# Reading a nanobody interface on a CRM domain-containing protein

The target, a CRM domain-containing protein from Thermoprotei (possibly one domain of it): MSSSVFQRKDIPVVNIGKKGLDEAVLEEIKNVLKARGIVKVKLLKNFREAYGLSPEEAAVVLSQRLSAEIVGVRGFVIVLKKTIRGH

The starting binder, a 120-residue nanobody: EVQLVESGGGLVQAGGSLRLSCAASGFTKRILLMTWYRQAPGKEREWVAAISEEGVSDYADSVKGRFTISRDNSKNTVYLQMNSLKPEDTAVYYCNVVEKLTPRRARRYWGQGTQVTVSS

This is the structural model for those sequences.
């Protein structure tokens, strides 16, 4: 797991808060992945307290819902990247 | 009634293997995740591996390459194949299921745990 990805400032960030894993949040993340290929998803305190998923669990759920690869998890930040398919 | 029935724990020598099973029944809503956690004496419970309903999985760094999580959707059962076991893998292993209630809330169910002891 590369720690350098978490230090990159050019990766777009999407927050998940009290709305949880609703369709609007998932669509926002999907659009960022489509446009930029990579995204940092930050799990805010209200999500963590209300939804009860660990960052590692949330990464697996998001990976499935977004068809995205898990690059890594550090603290409450998940890095996902677009799944690469051949042309 | 929701039930989680764990099995497969035991005593094994370092380098050996065990396969844990957790049969889940009685859920009426979508299961987001089936997960294994473990807790060693005097330590906090730690995440080991998780698998989503469509089979996406991930692992704690300490077990990657040695443990494999899988599920049998026809039996609603999750497995943890543990290879190359080390004494530091000694713990009570808990099956956990996360059921989606709403977009903002989930419900978590825990099994009673199964002891894994790895002797040197």
């Amino acid at each position: 797991m590369s720690s350098s990805v978490f230090q990159r400032k050019d990766i777009p960030v999407v927050n998940i808060g009290k709305k949880g894993l609703d369709e609007a949040v998932l669509e926002e993340i999907k659009n960022v992945l489509k446009a930029r290929g990579i995204v940092k998803v930050k799990l805010l305190k209200n999500f963590r307290e209300a939804y009860g998923l660990s960052p590692e669990e949330a990464a697996v759920v998001l990976s499935q819902r977004l068809s995205a690869e898990i690059v890594g998890v550090r603290g409450f930040v998940i890095v996902l990247k677009k799944t690469i398919r051949g042309h | 009634e929701v039930q989680l029935v764990e099995s497969g724990g035991g005593l094994v020598q370092a380098g050996g293997s065990l396969r844990l099973s957790c049969a889940a029944s009685g859920f009426t809503k979508r299961i987001l995740l089936m997960t294994w956690y473990r807790q060693a004496p005097g330590k906090e419970r730690e995440w080991v591996a998780a698998i989503s309903e469509e089979g996406v999985s991930d692992y704690a760094d300490s077990v990657k390459g040695r443990f494999t999580i899988s599920r049998d959707n026809s039996k609603n059962t999750v497995y943890l194949q543990m290879n190359s076991l080390k004494p530091e893998d000694t713990a009570v292993y808990y099956c956990n299921v996360v059921e989606k209630l709403t977009p903002r809330r989930a419900r978590r169910y825990w099994g009673q745990g199964t002891q894994v002891t790895v002797s040197s």

The site centers on a target helix presenting E56, E57, V60, V61 and Q64, with Y51, G52 and L53 just before it. The binder's CDR1 and framework lie against this helix, CDR2 meets Q64, and CDR3 reaches toward Y51. Residues are numbered sequentially along each chain, not by an antibody scheme.

All structures and binding changes here are computed predictions, not observations. Each round mutates the best design so far, called the template, and is compared with it.

## Round 1: V56Y

The V56Y change seems to do nothing to predicted binding. In CDR2, valine packs against target V60 and Q64. Tyrosine keeps Q64 and reaches S63 and S67 but gives up V60, apparently an even trade. The template stays.

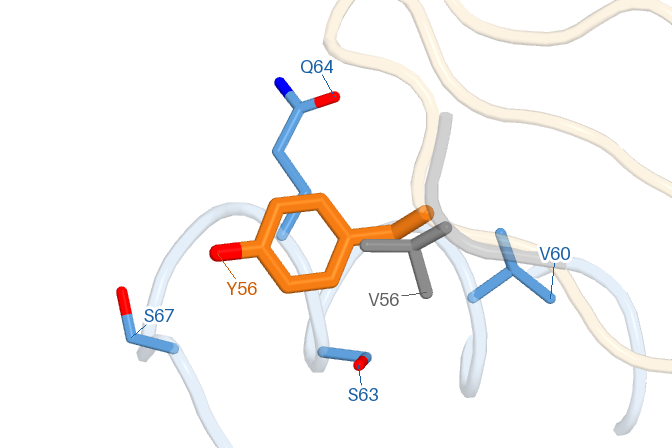
V56Y beside target V60, S63, Q64 and S67, with the old side chain gray, the new one orange and target residues blue. These views use one predicted model apiece and draw its polar contacts as dashes; the text follows the consensus of the predictions, so the two can differ.

## Round 2: E53H/E54L

Predicted outcome of E53H/E54L: it greatly destabilizes the complex. Both CDR2 glutamates hydrogen-bond to target Q64 through their backbone, and E54 also packs against it. The variant has no reliable placement on the target and is dropped. Side chains can influence backbone bonds by shaping a loop, which may be the trouble here.

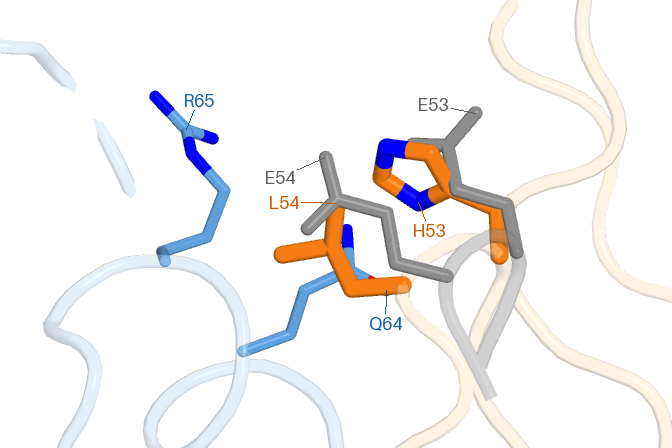
E53H/E54L overlaid on the template's pose, near target Q64 and R65.

## Round 3: E54P/R105W

If the binder undergoes E54P/R105W, the complex is expected to form far less readily. Proline restricts the backbone and lacks an amide hydrogen, a risk where E54 bonds to target Q64. In CDR3, tryptophan replaces an arginine that only grazes target A50 and Y51. No dependable pose emerges to separate the effects, and neither mutation is kept.

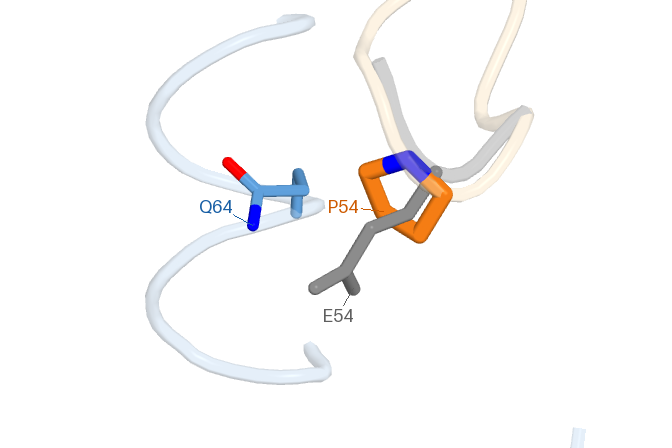
E54P beside target Q64.

## Round 4: A50S

Once A50S is introduced, the binder is predicted to bind more tightly. Its CDR2 alanine only brushes target V60, whereas the slightly larger serine packs against it. A snugger fit may explain the gain, since no new hydrogen bond to the target appears. A50S enters the template.

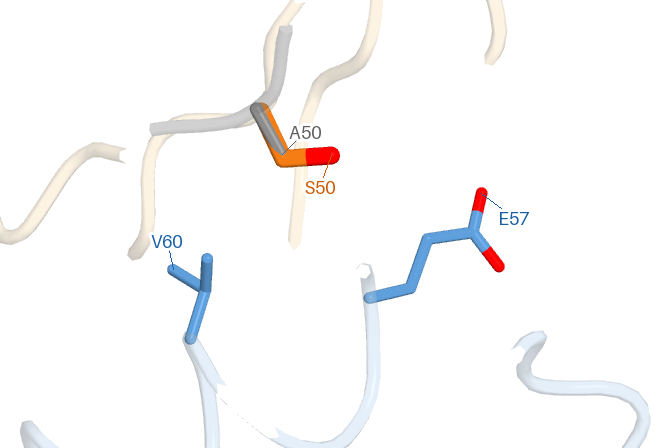
Binder mutation A50S near target E57 and V60.

## Round 5: E53H/A106Y

The E53H/A106Y change seems to hurt predicted binding badly. E53 makes a backbone bond to target Q64, and A106 in CDR3 rests on target Y51, where a tyrosine may not fit. The variant finds no convincing pose and is set aside. E53H has now appeared in two large losses, but never alone.

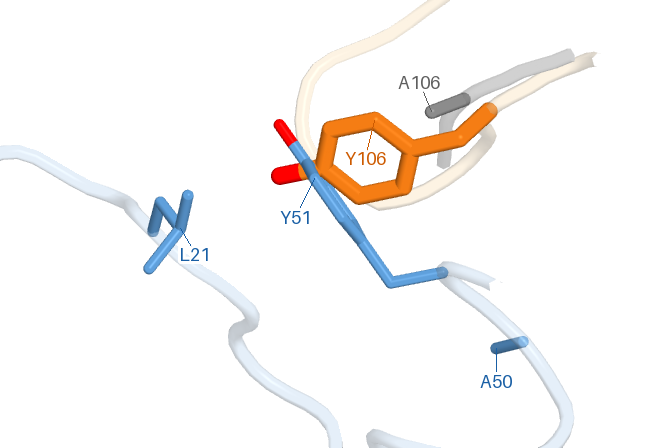
A106Y overlaid on the template's pose, near target L21, A50 and Y51.

## Round 6: L33Y/T35S

Computed outcome of L33Y/T35S: it strongly destabilizes the complex. L33 in CDR1 nestles among target E57, V60 and V61, while T35 scarcely reaches E57. Leucine suits the two nonpolar valines, and a rigid ring could crowd them. With the pose uncertain and two residues changed, that is only an inference. The template is unchanged.

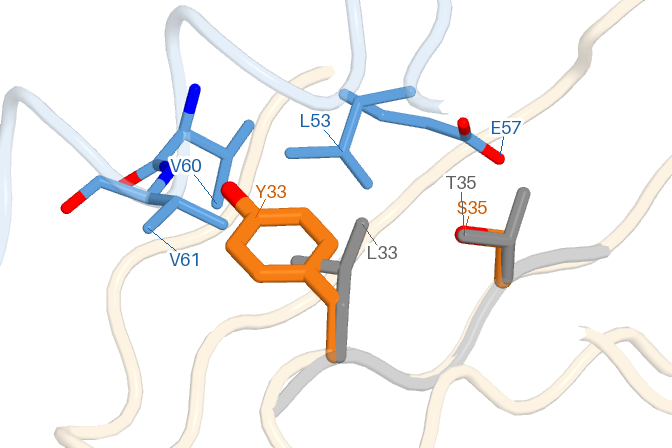
L33Y/T35S overlaid on the template's pose, near target L53, E57, V60 and V61.

## Round 7: L33F/E54F

If the binder undergoes L33F/E54F, the modelled complex forms much less readily. One ring replaces the leucine on target V60 and V61, and another replaces the glutamate on Q64. Phenylalanine is nonpolar like leucine, so any difficulty at 33 is probably one of shape. The variant cannot be placed with confidence and is discarded.

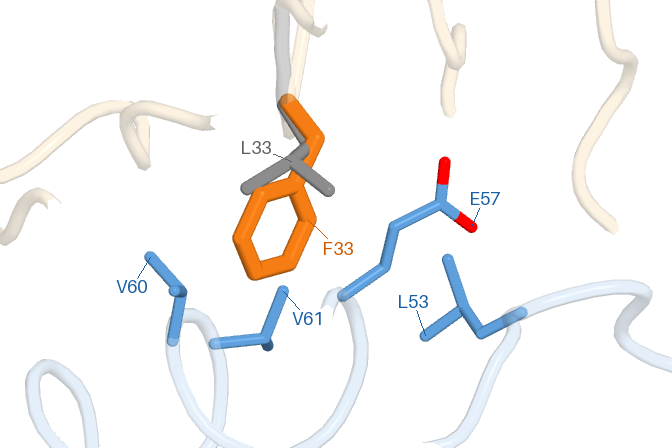
L33F overlaid on the template's pose, near target L53, E57, V60 and V61.

## Round 8: S52R

Once S52R is introduced, the binder is predicted to be far weaker. S52 in CDR2 both packs against and hydrogen-bonds to target Q64. This single mutation is enough to leave no trustworthy pose, plausibly because a long, charged arginine cannot fit where serine meets the helix. Serine stays.

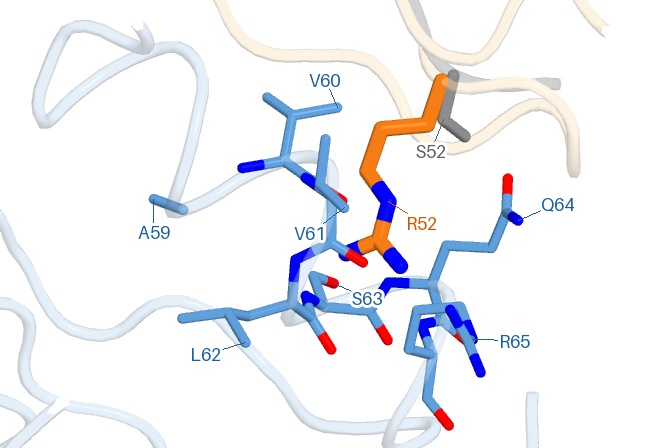
S52R overlaid on the template's pose, along target A59 through R65.

## Round 9: E54D/R108W

The E54D/R108W change seems to hurt greatly in the prediction. R108 in CDR3 forms a salt bridge with target E57 and a hydrogen bond to the G52 backbone. Tryptophan cannot make that salt bridge, while aspartate keeps the charge of E54 but shortens its reach at Q64. R108W is the likelier cause, though it is not isolated. The variant lacks a reliable pose and is dropped.

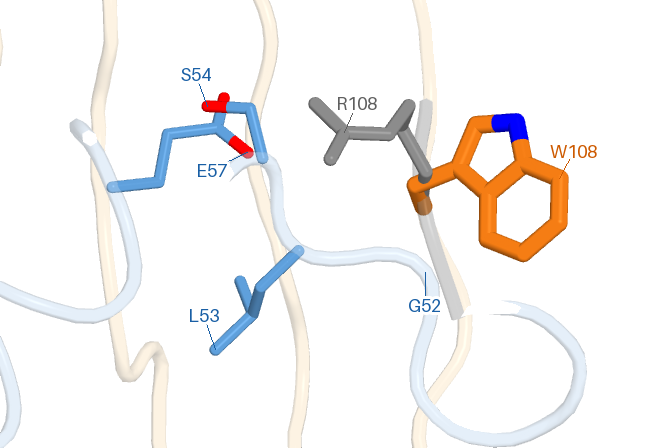
R108W overlaid on the template's pose, near target G52, L53, S54 and E57.

## Round 10: V56Y/R105G

Predicted outcome of V56Y/R105G: it stabilizes the complex. Y56 again trades target V60 for S63 and S67. Where R105 made only glancing contact, G105 forms a backbone-to-backbone hydrogen bond with target A50, and binder A106 gains another with Y51.

CDR3 contacts shift more widely too. Binder L101 replaces V98 against target L53, P103 loses its backbone bond to target L21, and K100 no longer sits near the like-charged target R65. Since V56Y alone was neutral on an earlier template, glycine's flexibility may be letting the loop settle, although R105G is not tested alone. Both mutations join the template.

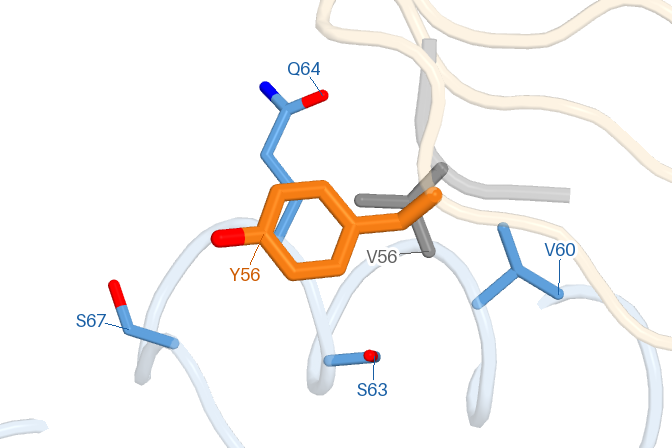
V56Y beside target V60, S63, Q64 and S67.

## Round 11: S52I/R108Y

If the binder undergoes S52I/R108Y, the complex is expected to form far less readily. Isoleucine adds branched bulk beside target Q64, and tyrosine removes the positive charge paired with target E57. Either could account for the lack of a credible pose. Neither is carried forward.

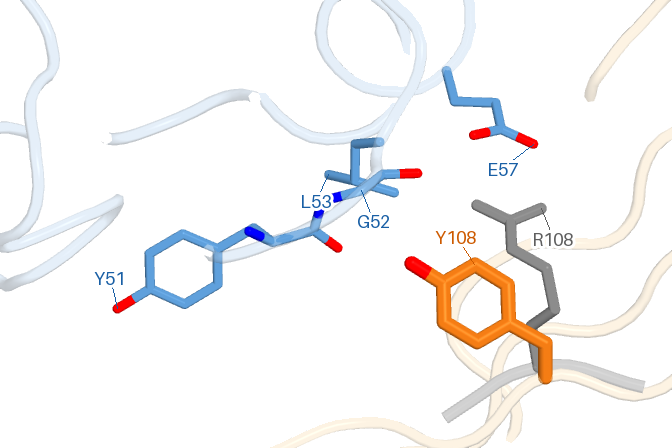
R108Y overlaid on the template's pose, near target Y51, G52, L53 and E57.

## Round 12: L32V/S52N

Once L32V/S52N is introduced, the binder becomes much weaker in the model. L32 in CDR1, which in this template touches target V61, is shortened. Asparagine at 52 could still hydrogen-bond to target Q64, but it is larger than serine, so crowding is again a possible cause. The pose is unresolved, and the template stands.

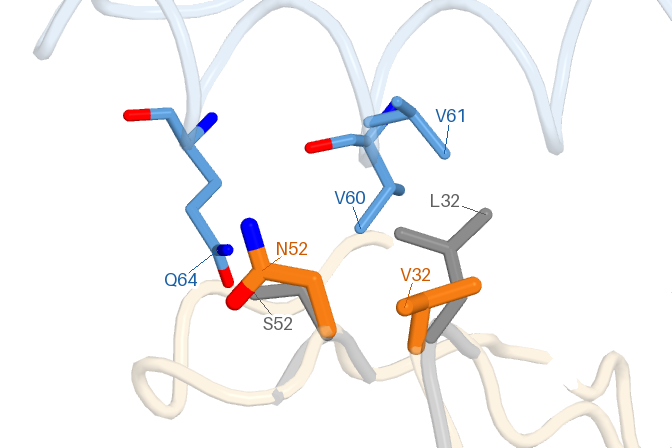
L32V/S52N overlaid on the template's pose, near target V60, V61 and Q64.

## Round 13: L32H/K100L

The L32H/K100L change seems to help predicted binding. H32 gives up the contact with target V61 and makes no lasting replacement. In CDR3, K100 had no stable partner, whereas L100 packs against target L21 and Y51. That nonpolar contact is the plausible source of the gain, though the mutations are not separated.

Binder V98 takes target L53 back from L101, while binder Y37 and R104 gain packing on target E57 and Y51, respectively. The two backbone-to-backbone bonds from round 10 are lost. Both mutations enter the template.

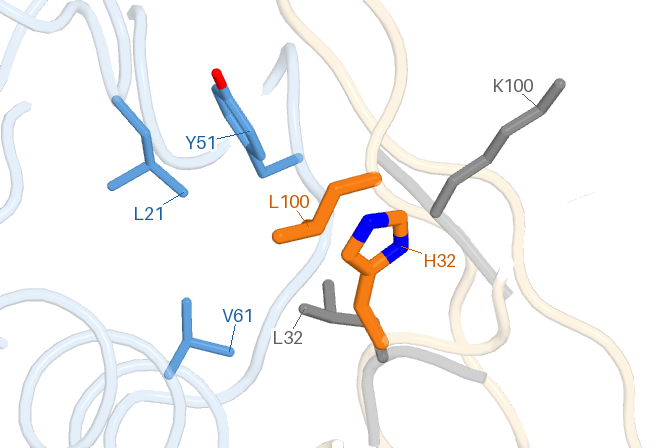
L32H/K100L near target L21, Y51 and V61.

## Round 14: S52A

Computed outcome of S52A: it leaves the complex about as stable as before. Alanine still packs against target Q64, and although the serine's hydrogen bond disappears, binder E53 gains one to Q64. Small size therefore seems to matter more at 52 than the hydroxyl. The template keeps serine.

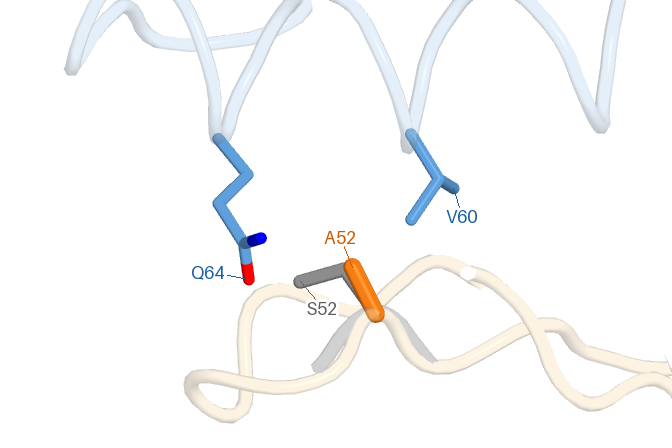
S52A near target V60 and Q64.

## Round 15: L33F/R104K

If the binder undergoes L33F/R104K, the complex is predicted to form much less readily. Lysine keeps the charge of R104, which lies against target Y51, while phenylalanine again replaces the leucine among target E57, V60 and V61. No firm pose results, and the variant is dropped. All three variants with a ring at 33 lose heavily, which suggests crowding, though each carries a second mutation.

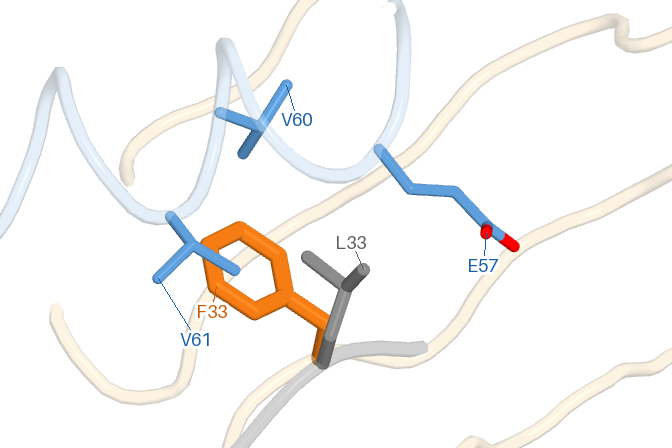
L33F overlaid on the template's pose, near target E57, V60 and V61.

## Round 16: S52P

Once S52P is introduced, the binder is expected to be far weaker. Proline packs against target V60 and Q64, but the serine's hydrogen bond is gone. Binder E53 and E54 also lose their backbone bonds to Q64, and E54 loses its packing there. Since alanine is tolerated, the likely problem is that proline distorts CDR2. It is not kept.

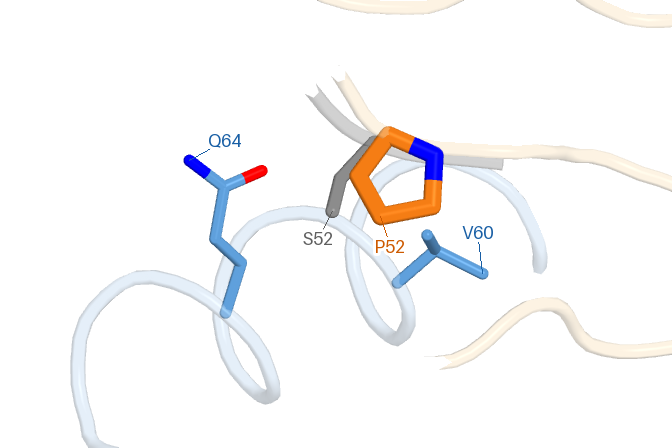
S52P near target V60 and Q64.

## What this target wants

The best design is the round 13 template, carrying L32H/A50S/V56Y/K100L/R105G. It has a confidently modelled interface and is predicted to bind far better than the start.

Its sequence: EVQLVESGGGLVQAGGSLRLSCAASGFTKRIHLMTWYRQAPGKEREWVASISEEGYSDYADSVKGRFTISRDNSKNTVYLQMNSLKPEDTAVYYCNVVELLTPRGARRYWGQGTQVTVSS

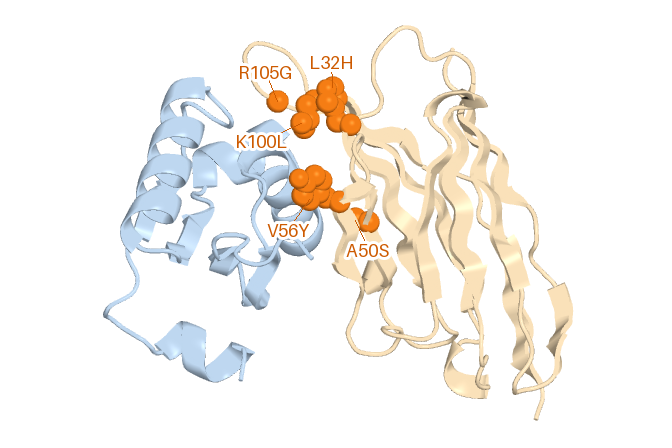
The final complex, with the target pale blue, the binder pale orange and side chains that differ from the start as orange spheres.

Along the target helix, the predictions favor binder L33 against V60 and V61, S50 against V60, and a positive R108 paired with E57. At Q64 they favor a small binder residue at 52, serine or alanine, followed by E53 and E54 with their backbone bonds intact. Position 56 accepts valine or tyrosine. Binder Y37, W47 and D58 contact target E57, E56 and I70, respectively, but are untested.

Around target Y51, the favored CDR3 has a nonpolar L100, a flexible G105, whose backbone bonds to Y51 in the final model, and a small A106.

The predictions argue against bulk or proline at binder position 52. Less certainly, because these changes are only seen in pairs, they also disfavor aromatic rings at 33, 106 or 108 and replacing either glutamate at 53 and 54.